Tuning a minibinder against a Shewanella chemotaxis protein methyltransferase

The target was a chemotaxis protein methyltransferase from Shewanella, or possibly one domain of it. Its site comprised a helix and neighbouring strands and loops, mixing hydrophobic and charged side chains.

Target sequence: MKSSLLPLEHAALTQRDFELIRQFLYEEAGIFLSDIKKSLVASRLCRRLKETGYENYGDYFEFVKNHSEHSEYHHFIDALTTNETFFFREIEHFEFVKNLIKTHPQKKSWQAWSAACSSGEEAYSLAMLLADHLGIDGQWQVQGSDISQRVLAKAEMAHYPLERNDGIGFERLQKYCLKGIGKQSGTFLIDETLKAKVTFFAMNLTQSCESVGMCDLIFIRNVMIYFDTVSKQRVINHVLKQLKVGGYLFISHTESLMHVKHGLKQIKPSIYQRI

Starting binder, 77 residues: MGRSVVVYNVDDMSERDLEALLDFLIDNSDLISEDDFDEFIDFLDDDDDRGLSYYEKIRIFLYKYSGGAFVFERWDD

Here is the predicted structure of the unmutated complex.
Amino acid sequence: MKSSLLPLEHAALTQRDFELIRQFLYEEAGIFLSDIKKSLVASRLCRRLKETGYENYGDYFEFVKNHSEHSEYHHFIDALTTNETFFFREIEHFEFVKNLIKTHPQKKSWQAWSAACSSGEEAYSLAMLLADHLGIDGQWQVQGSDISQRVLAKAEMAHYPLERNDGIGFERLQKYCLKGIGKQSGTFLIDETLKAKVTFFAMNLTQSCESVGMCDLIFIRNVMIYFDTVSKQRVINHVLKQLKVGGYLFISHTESLMHVKHGLKQIKPSIYQRI
Amino acid sequence: MGRSVVVYNVDDMSERDLEALLDFLIDNSDLISEDDFDEFIDFLDDDDDRGLSYYEKIRIFLYKYSGGAFVFERWDD
């Protein structure tokens, strides 16, 4: 009986319910949903309504709001925060790290954090780069974090469509990846030895990040667009506590710390160092 | 030297892995025939009182899709 679709069963997301959802997501994750995002929110939560059996967004949201310990809370967050990315996105940052390694041959240990890692492409790009120059058994580790449990499961599986390999290059595919066969033709997987050097965990960047430990390299890229100025300041304050003196922070080329107090030295556009 | 082969047996997958793999297939639905995808959606929506959980339905679908295992090998060709 759900084939006679909406509008009645999934009547349009009301402005009031959107505003309540917007306020809640901002309070929980620091993510700001502009009015333009209303149809996106409706679209992404529609599947949740169908799977949970709720007939309207208001009742669904009331359940989520009052049951943050329930798995549906995580599905709610996941639905509103999932993003697409790709391997070696903004290649200039990886070239910068490569040059850091080559000009500091005495430095044996490298700790890297991909702070909004999504489905893992950034974290594995860092891992491939570090493995190339320090060896797979070198003293380096990569940590990936994201607020979305669903995207972290994808990052841990590390299974990608073959089209996603464009930035990796054939030599790295041979070293660090496996190709799917049979029904898995047209896909690839990150090799277990590289996966062993990367760990993933859930993290809300608007809260303490102390569990990460101290890092030489922090990538916090393509996530600032979700934060207003107040949330950006809070996120940067937490993230910088995990940056070693002499360590580097990378943001997206399209992002800026102009309205954020941070105390870092800008080395290049989008690249900062803690002195 | 021989090929490195990684095999994910569907029967041994965790709920987290099942969900990640299903999401992969949905996001890349050109890897699934339309008939298989439609059959799965119908199966998932089935309210049969056999007591199959959401994850057991996913496992059954992935088993049918893969023949029981997802297999990967080295890029040494």
């Amino acid at each position: 009986m759900k084939s006679s679709l909406l509008p009645l069963e999934h009547a349009a997301l009301t402005q009031r319910d959107f505003e309540l959802i917007r306020q809640f997501l901002y309070e929980e994750a620091g993510i700001f949903l502009s009015d333009i995002k209303k149809s996106l929110v409706a679209s992404r939560l529609c599947r949740r309504l169908k799977e949970t059996g709720y007939e309207n967004y208001g009742d669904y949201f009331e359940f989520v709001k009052n049951h943050s310990e329930h798995s549906e809370y995580h599905h709610f967050i996941d639905a509103l925060t999932t993003n697409e990315t790709f391997f070696f996105r903004e290649i200039e940052h990886f070239e910068f790290v490569k040059n850091l390694i080559k000009t500091h041959p005495q430095k044996k240990s490298w700790q890297a954090w991909s702070a909004a890692c999504s489905s893992g492409e950034e974290a594995y790009s860092l891992a491939m780069l570090l493995a190339d120059h320090l060896g797979i058994d070198g003293q380096w580790q990569v940590q990936g974090s994201d607020i979305s449990q669903r995207v972290l499961a994808k990052a841990e599986m590390a299974h990608y469509p073959l089209e996603r390999n464009d930035g990796i290059g054939f030599e790295r595919l041979q070293k660090y990846c496996l190709k799917g066969i049979g029904k898995q033709s047209g896909t690839f997987l990150i090799d277990e030895t590289l996966k062993a050097k990367v760990t993933f965990f859930a993290m809300n960047l608007t809260q303490s990040c102390e569990s990460v430990g101290m890092c030489d390299l922090i990538f916090i890229r393509n996530v600032m667009i979700y934060f207003d100025t107040v949330s950006k300041q809070r996120v940067i304050n937490h993230v910088l506590k995990q940056l070693k003196v002499g360590g580097y922070l990378f943001i997206s080329h399209t992002e800026s710390l102009m309205h954020v107090k941070h105390g870092l030295k800008q080395i290049k556009p989008s690249i900062y160092q803690r002195i | 030297m021989g090929r490195s082969v990684v095999v994910y047996n569907v029967d041994d997958m965790s709920e987290r892995d099942l969900e990640a793999l299903l999401d992969f297939l949905i996001d890349n639905s050109d890897l699934i025939s339309e008939d298989d995808f439609d059959e799965f959606i119908d199966f998932l929506d089935d309210d049969d009182d056999r007591g199959l959980s959401y994850y057991e339905k996913i496992r059954i679908f992935l088993y049918k899709y893969s023949g029981g295992a997802f297999v990967f090998e080295r890029w040494d060709d």

The binder's first helix lay against the target from Gln149 to Pro161, while its second strand paired with the target's backbone at Lys179 and Ile181. All structures and outcomes here were computed, not measured, and may not reflect real binding. Each trial mutated the best binder so far, called the template, and was compared with it.

Trial 1 combined Leu21Glu, Phe37Leu and Trp75Pro, and predicted binding improved. In the first helix, Glu21 traded packing on target Met157 for a hydrogen bond to target His159. Position 37 made no steady contact before or after. In the tail, Trp75 had filled a largely hydrophobic pocket including target Phe170, Leu173 and Phe188, whereas proline touched only target Gln174. No single mutation could be credited, and all three entered the template.

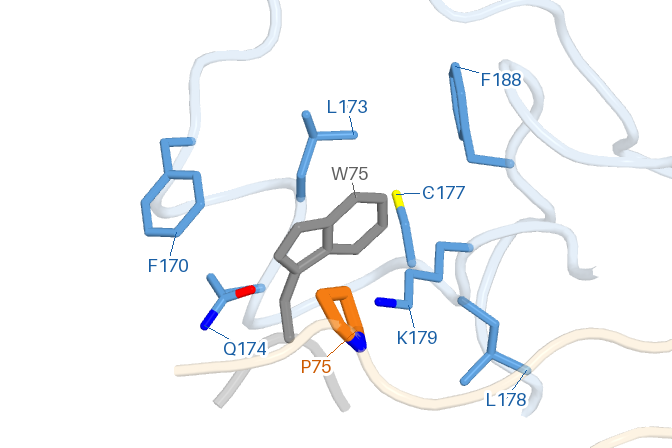
Trp75Pro near target Phe170, Leu173, Gln174 and Phe188, with the old side chain gray, the new one orange and target residues blue. In every panel, a dashed line is a polar contact in that particular model; the text goes by what most predictions agree on, which may be fewer bonds.

Trial 2 made Glu21Phe, Asp45Ser and Arg74Tyr, and the modelled interaction was strongly disfavoured. Phe21 packed on target Met157 and His159 but could not keep the hydrogen bond. Tyr74, in the tail, replaced a salt bridge to target Asp191 with a neutral hydrogen bond, while Ser45 only grazed the target. Losing the two charged partners at 21 and 74 may have mattered, but the template stayed without either being tested alone.

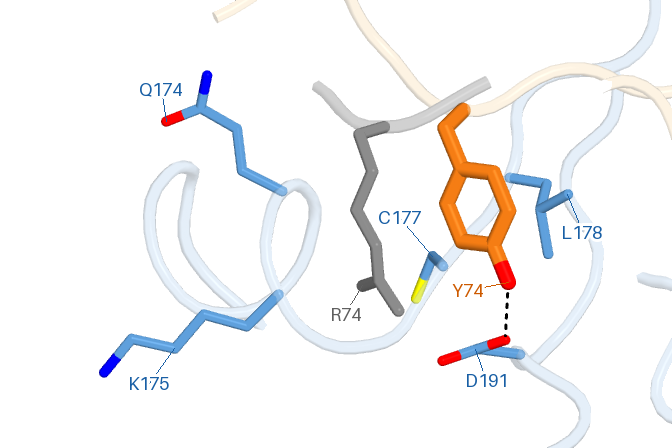
Arg74Tyr near target Leu178 and Asp191.

Trial 3 made Asp17Gln, and the predicted binding outlook was positive. Both residues packed on target Met157 from the first helix, but a longer, uncharged side chain probably suited that hydrophobic neighbour better. Binder Arg16 also regained a hydrogen bond to target Gln149, and binder Glu21 added packing. Gln17 joined the template.

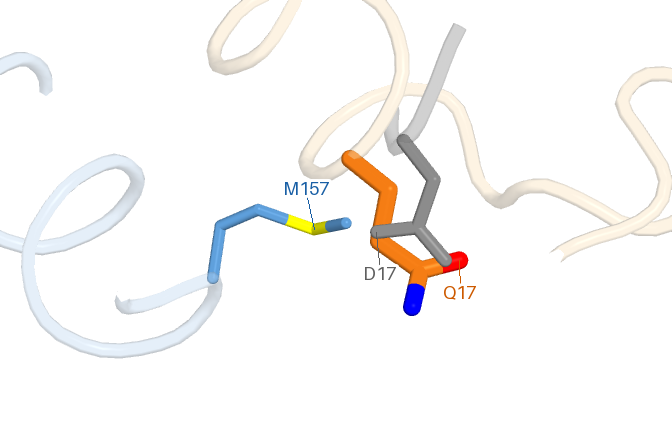
Asp17Gln beside target Met157.

Trial 4 made Tyr54Phe, and predicted binding was essentially unchanged. This third-helix position had no steady target contact with or without its hydroxyl, so the template was kept.

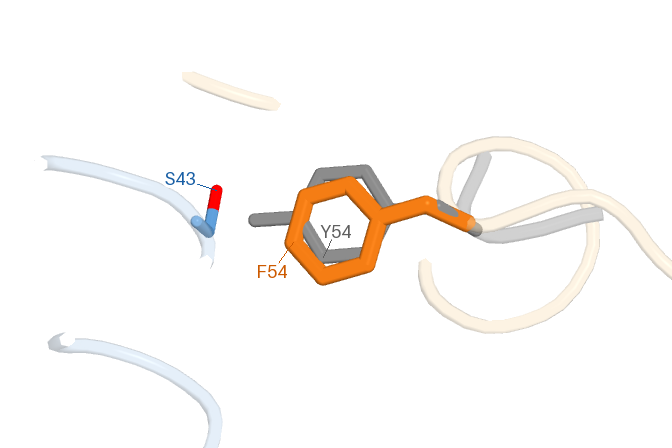
Tyr54Phe near target Ser43, with the old binder laid onto the new pose.

Trial 5 made Phe72Tyr, and the computed interaction was disfavoured. From the second strand, Phe72 nestled among target His159, Leu178, Phe188 and Leu189. Tyrosine hydrogen-bonded to target His159 but lost contact with target Phe188, and binder Glu21 lost its packing. The pocket seemed to accommodate a hydroxyl poorly, and Phe72 stayed.

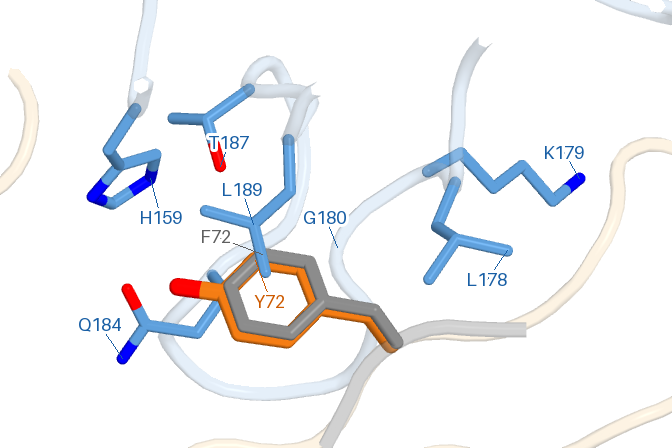
Phe72Tyr among target His159, Leu178, Gln184 and Leu189.

Trial 6 made Asp30Gln, and the predicted outlook was positive. This loop aspartate had sat close to target Glu163, another negative charge. Glutamine hydrogen-bonded to it instead, plausibly turning repulsion into attraction. Target Lys183 also gained a salt bridge from binder Asp36 and a backbone hydrogen bond from binder Tyr65. Gln30 entered the template.

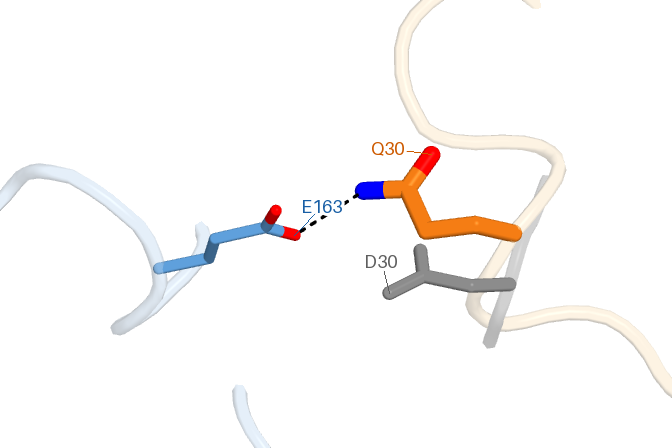
Asp30Gln beside target Glu163, with the old binder laid onto the new pose.

Trial 7 made Phe70Tyr, and predicted binding weakened. The second-strand ring still packed on target Gln184 and now reached target His159, but both newly gained links to target Lys183 disappeared. The extra polarity may have unsettled this edge of the interface, and Phe70 was retained.

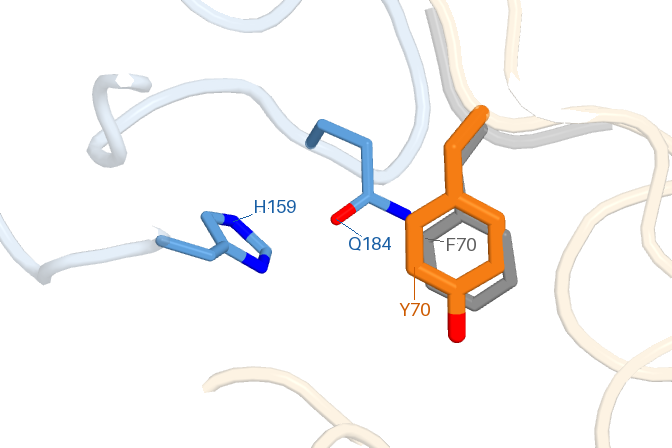
Phe70Tyr near target His159 and Gln184.

Trial 8 combined Arg3Val, Phe24His and Asp76Leu, and the modelled interaction was disfavoured. In the first helix, Phe24 had covered target His159, Tyr160, Pro161 and Thr187. The smaller, more polar histidine gained a hydrogen bond to the target backbone but lost target Thr187. Position 3 remained marginal, position 76 kept its backbone hydrogen bond, and the same links to target Lys183 were lost. Position 24 was a plausible but unproven cause, and none of the three was kept.

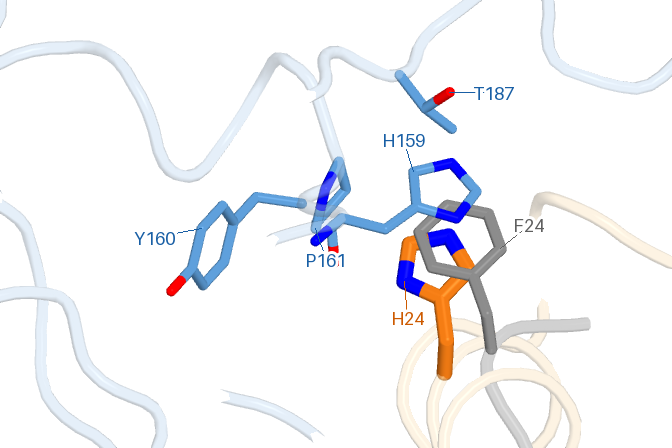
Phe24His against target His159, Tyr160, Pro161 and Thr187.

Trial 9 made Phe70His, and the predicted outlook was negative. Histidine still packed on target Gln184, but binder Tyr65 lost its backbone hydrogen bond to target Lys183. Together with the tyrosine result, this suggested a preference for a nonpolar ring, so Phe70 stayed.

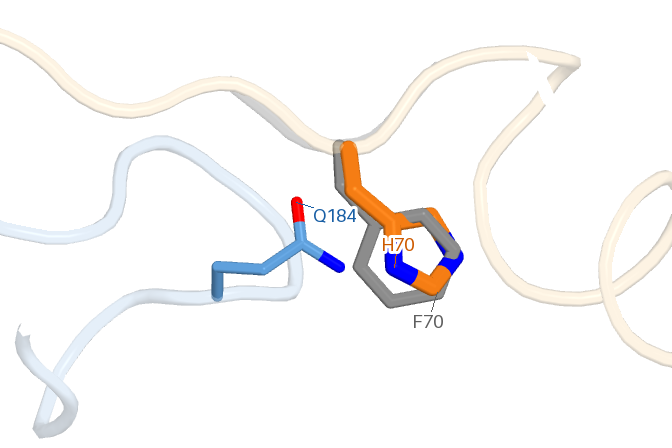
Phe70His beside target Gln184.

Trial 10 made Val71Leu, and predicted binding weakened. Leucine preserved the strand pairing and packing with target Ile181 and added a backbone hydrogen bond to target Gln184. However, binder Val6 and Phe72 lost hydrophobic contacts, and binder Tyr65 lost its backbone bond. Valine, whose branched shape favours strands, perhaps positioned this segment better and was retained.

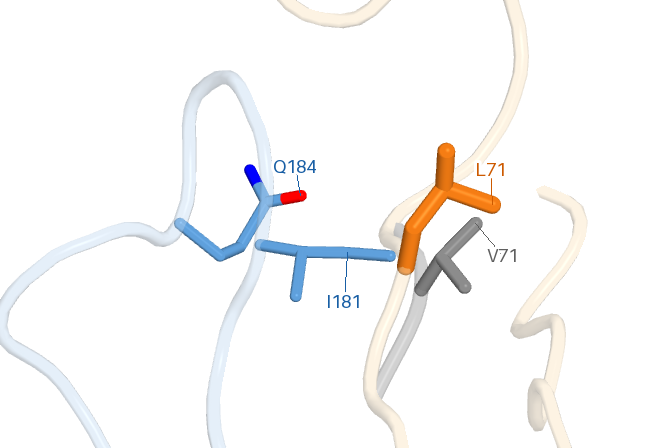
Val71Leu near target Ile181 and Gln184.

Trial 11 made Ala69Arg, and the computed interaction was essentially unaffected. This second-strand alanine had only brushed target Gln184, and arginine found no steady partner. The template stood.

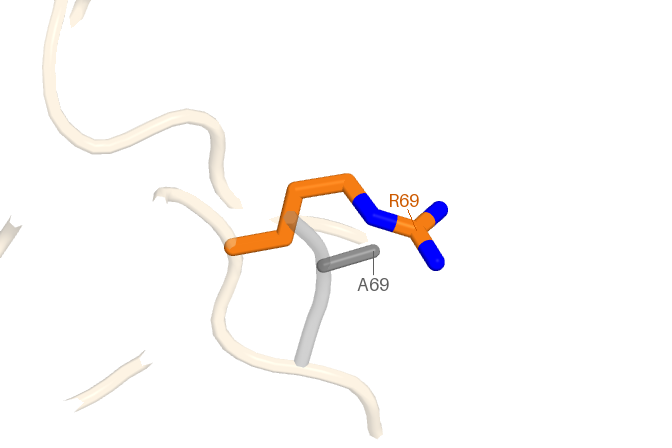
Ala69Arg, with no target residue close enough to be drawn.

Trial 12 made Phe72Ile, and the predicted outlook was strongly negative. Isoleucine still touched target Leu178, Lys179 and Leu189 but no longer reached target His159, Gly180, Gln184 or Phe188. The binder shifted, and its Val6 lost its packing. Hydrophobicity alone was apparently insufficient without the broad ring, so Phe72 remained.

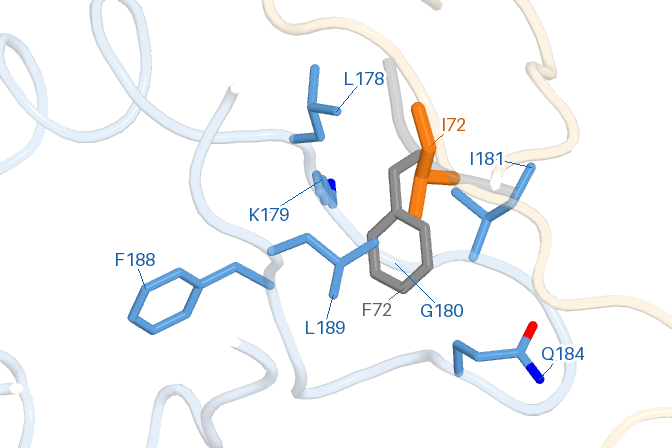
Phe72Ile near target Leu178, Lys179, Phe188 and Leu189.

Trial 13 combined Arg16Gln, Asp27Glu and Leu31Ala, and predicted binding weakened. In the first helix, Gln16 gave up arginine's salt bridge to target Glu156 and hydrogen bond to target Gln149, while Glu27 kept the salt bridge to target Lys154. Ala31 lost a faint loop contact, and binder Gln30 and Asp36 lost their polar links. Removing arginine was a likely contributor, though not isolated, and the template was kept.

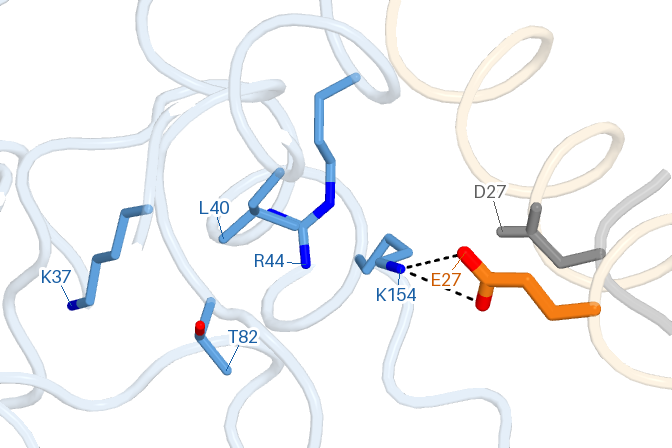
Asp27Glu near target Lys37, Leu40, Arg44 and Lys154.

Trial 14 made Pro75Phe, and the modelled interaction was essentially unaffected. Phenylalanine refilled the pocket once occupied by tryptophan, including target Phe170, Leu173 and Phe188. The contacts did not explain why this brought no gain, and Pro75 stayed.

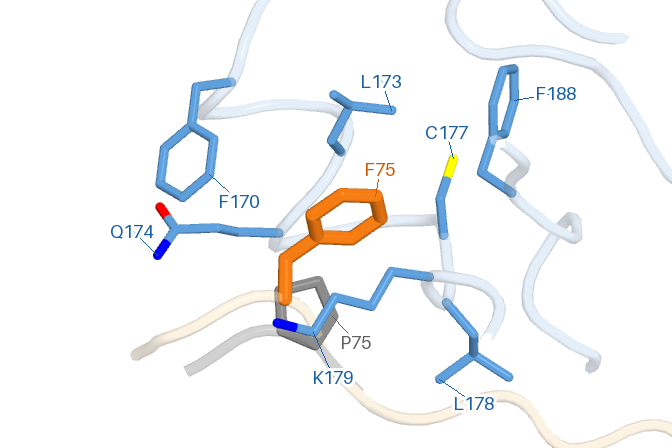
Pro75Phe among target Phe170, Leu173, Gln174 and Phe188.

Trial 15 made Tyr8Met, and the predicted outlook was negative. From the first strand, tyrosine had spanned target Met157 and Leu189, whereas methionine touched only the former. A rigid ring probably bridged them better, and Tyr8 was retained.

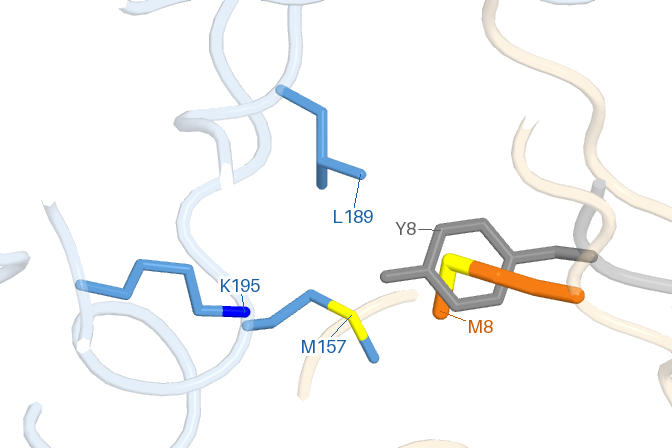
Tyr8Met near target Met157, Leu189 and Lys195.

The best design was therefore the template from trial 6, carrying Asp17Gln, Leu21Glu, Asp30Gln, Phe37Leu and Trp75Pro. It was predicted to bind far better than the start, with a confidently modelled interface in which binder Leu37 also packed on target Ile36.

Final binder: MGRSVVVYNVDDMSERQLEAELDFLIDNSQLISEDDLDEFIDFLDDDDDRGLSYYEKIRIFLYKYSGGAFVFERPDD

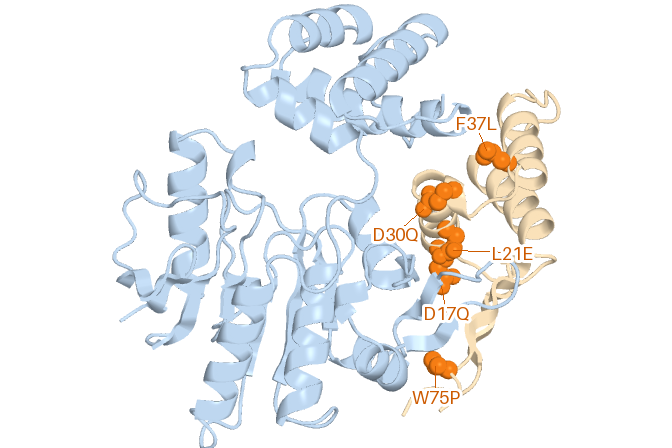
The final complex, with the target pale blue, the binder pale orange and side chains differing from the start as orange spheres.

Overall, the predictions favoured an aromatic core on the binder: Phe72 in the pocket by target Leu178 and Phe188, Phe70 against target Gln184, and Tyr8 across target Met157 and Leu189, with Val71 on the paired strand. They also favoured neutral glutamine at binder positions 17 and 30, facing target Met157 and Glu163. Less certainly, since these changed only in combinations, they supported binder Phe24 over target Pro161, Glu21 by target His159, and Arg16 and Arg74 opposite target Glu156 and Asp191. They argued against more polar rings at binder positions 70 and 72, a smaller side chain at 72, and an acid beside target Glu163. The substitutions tried alone at binder positions 54, 69 and 75 offered no predicted benefit, even where they added contacts.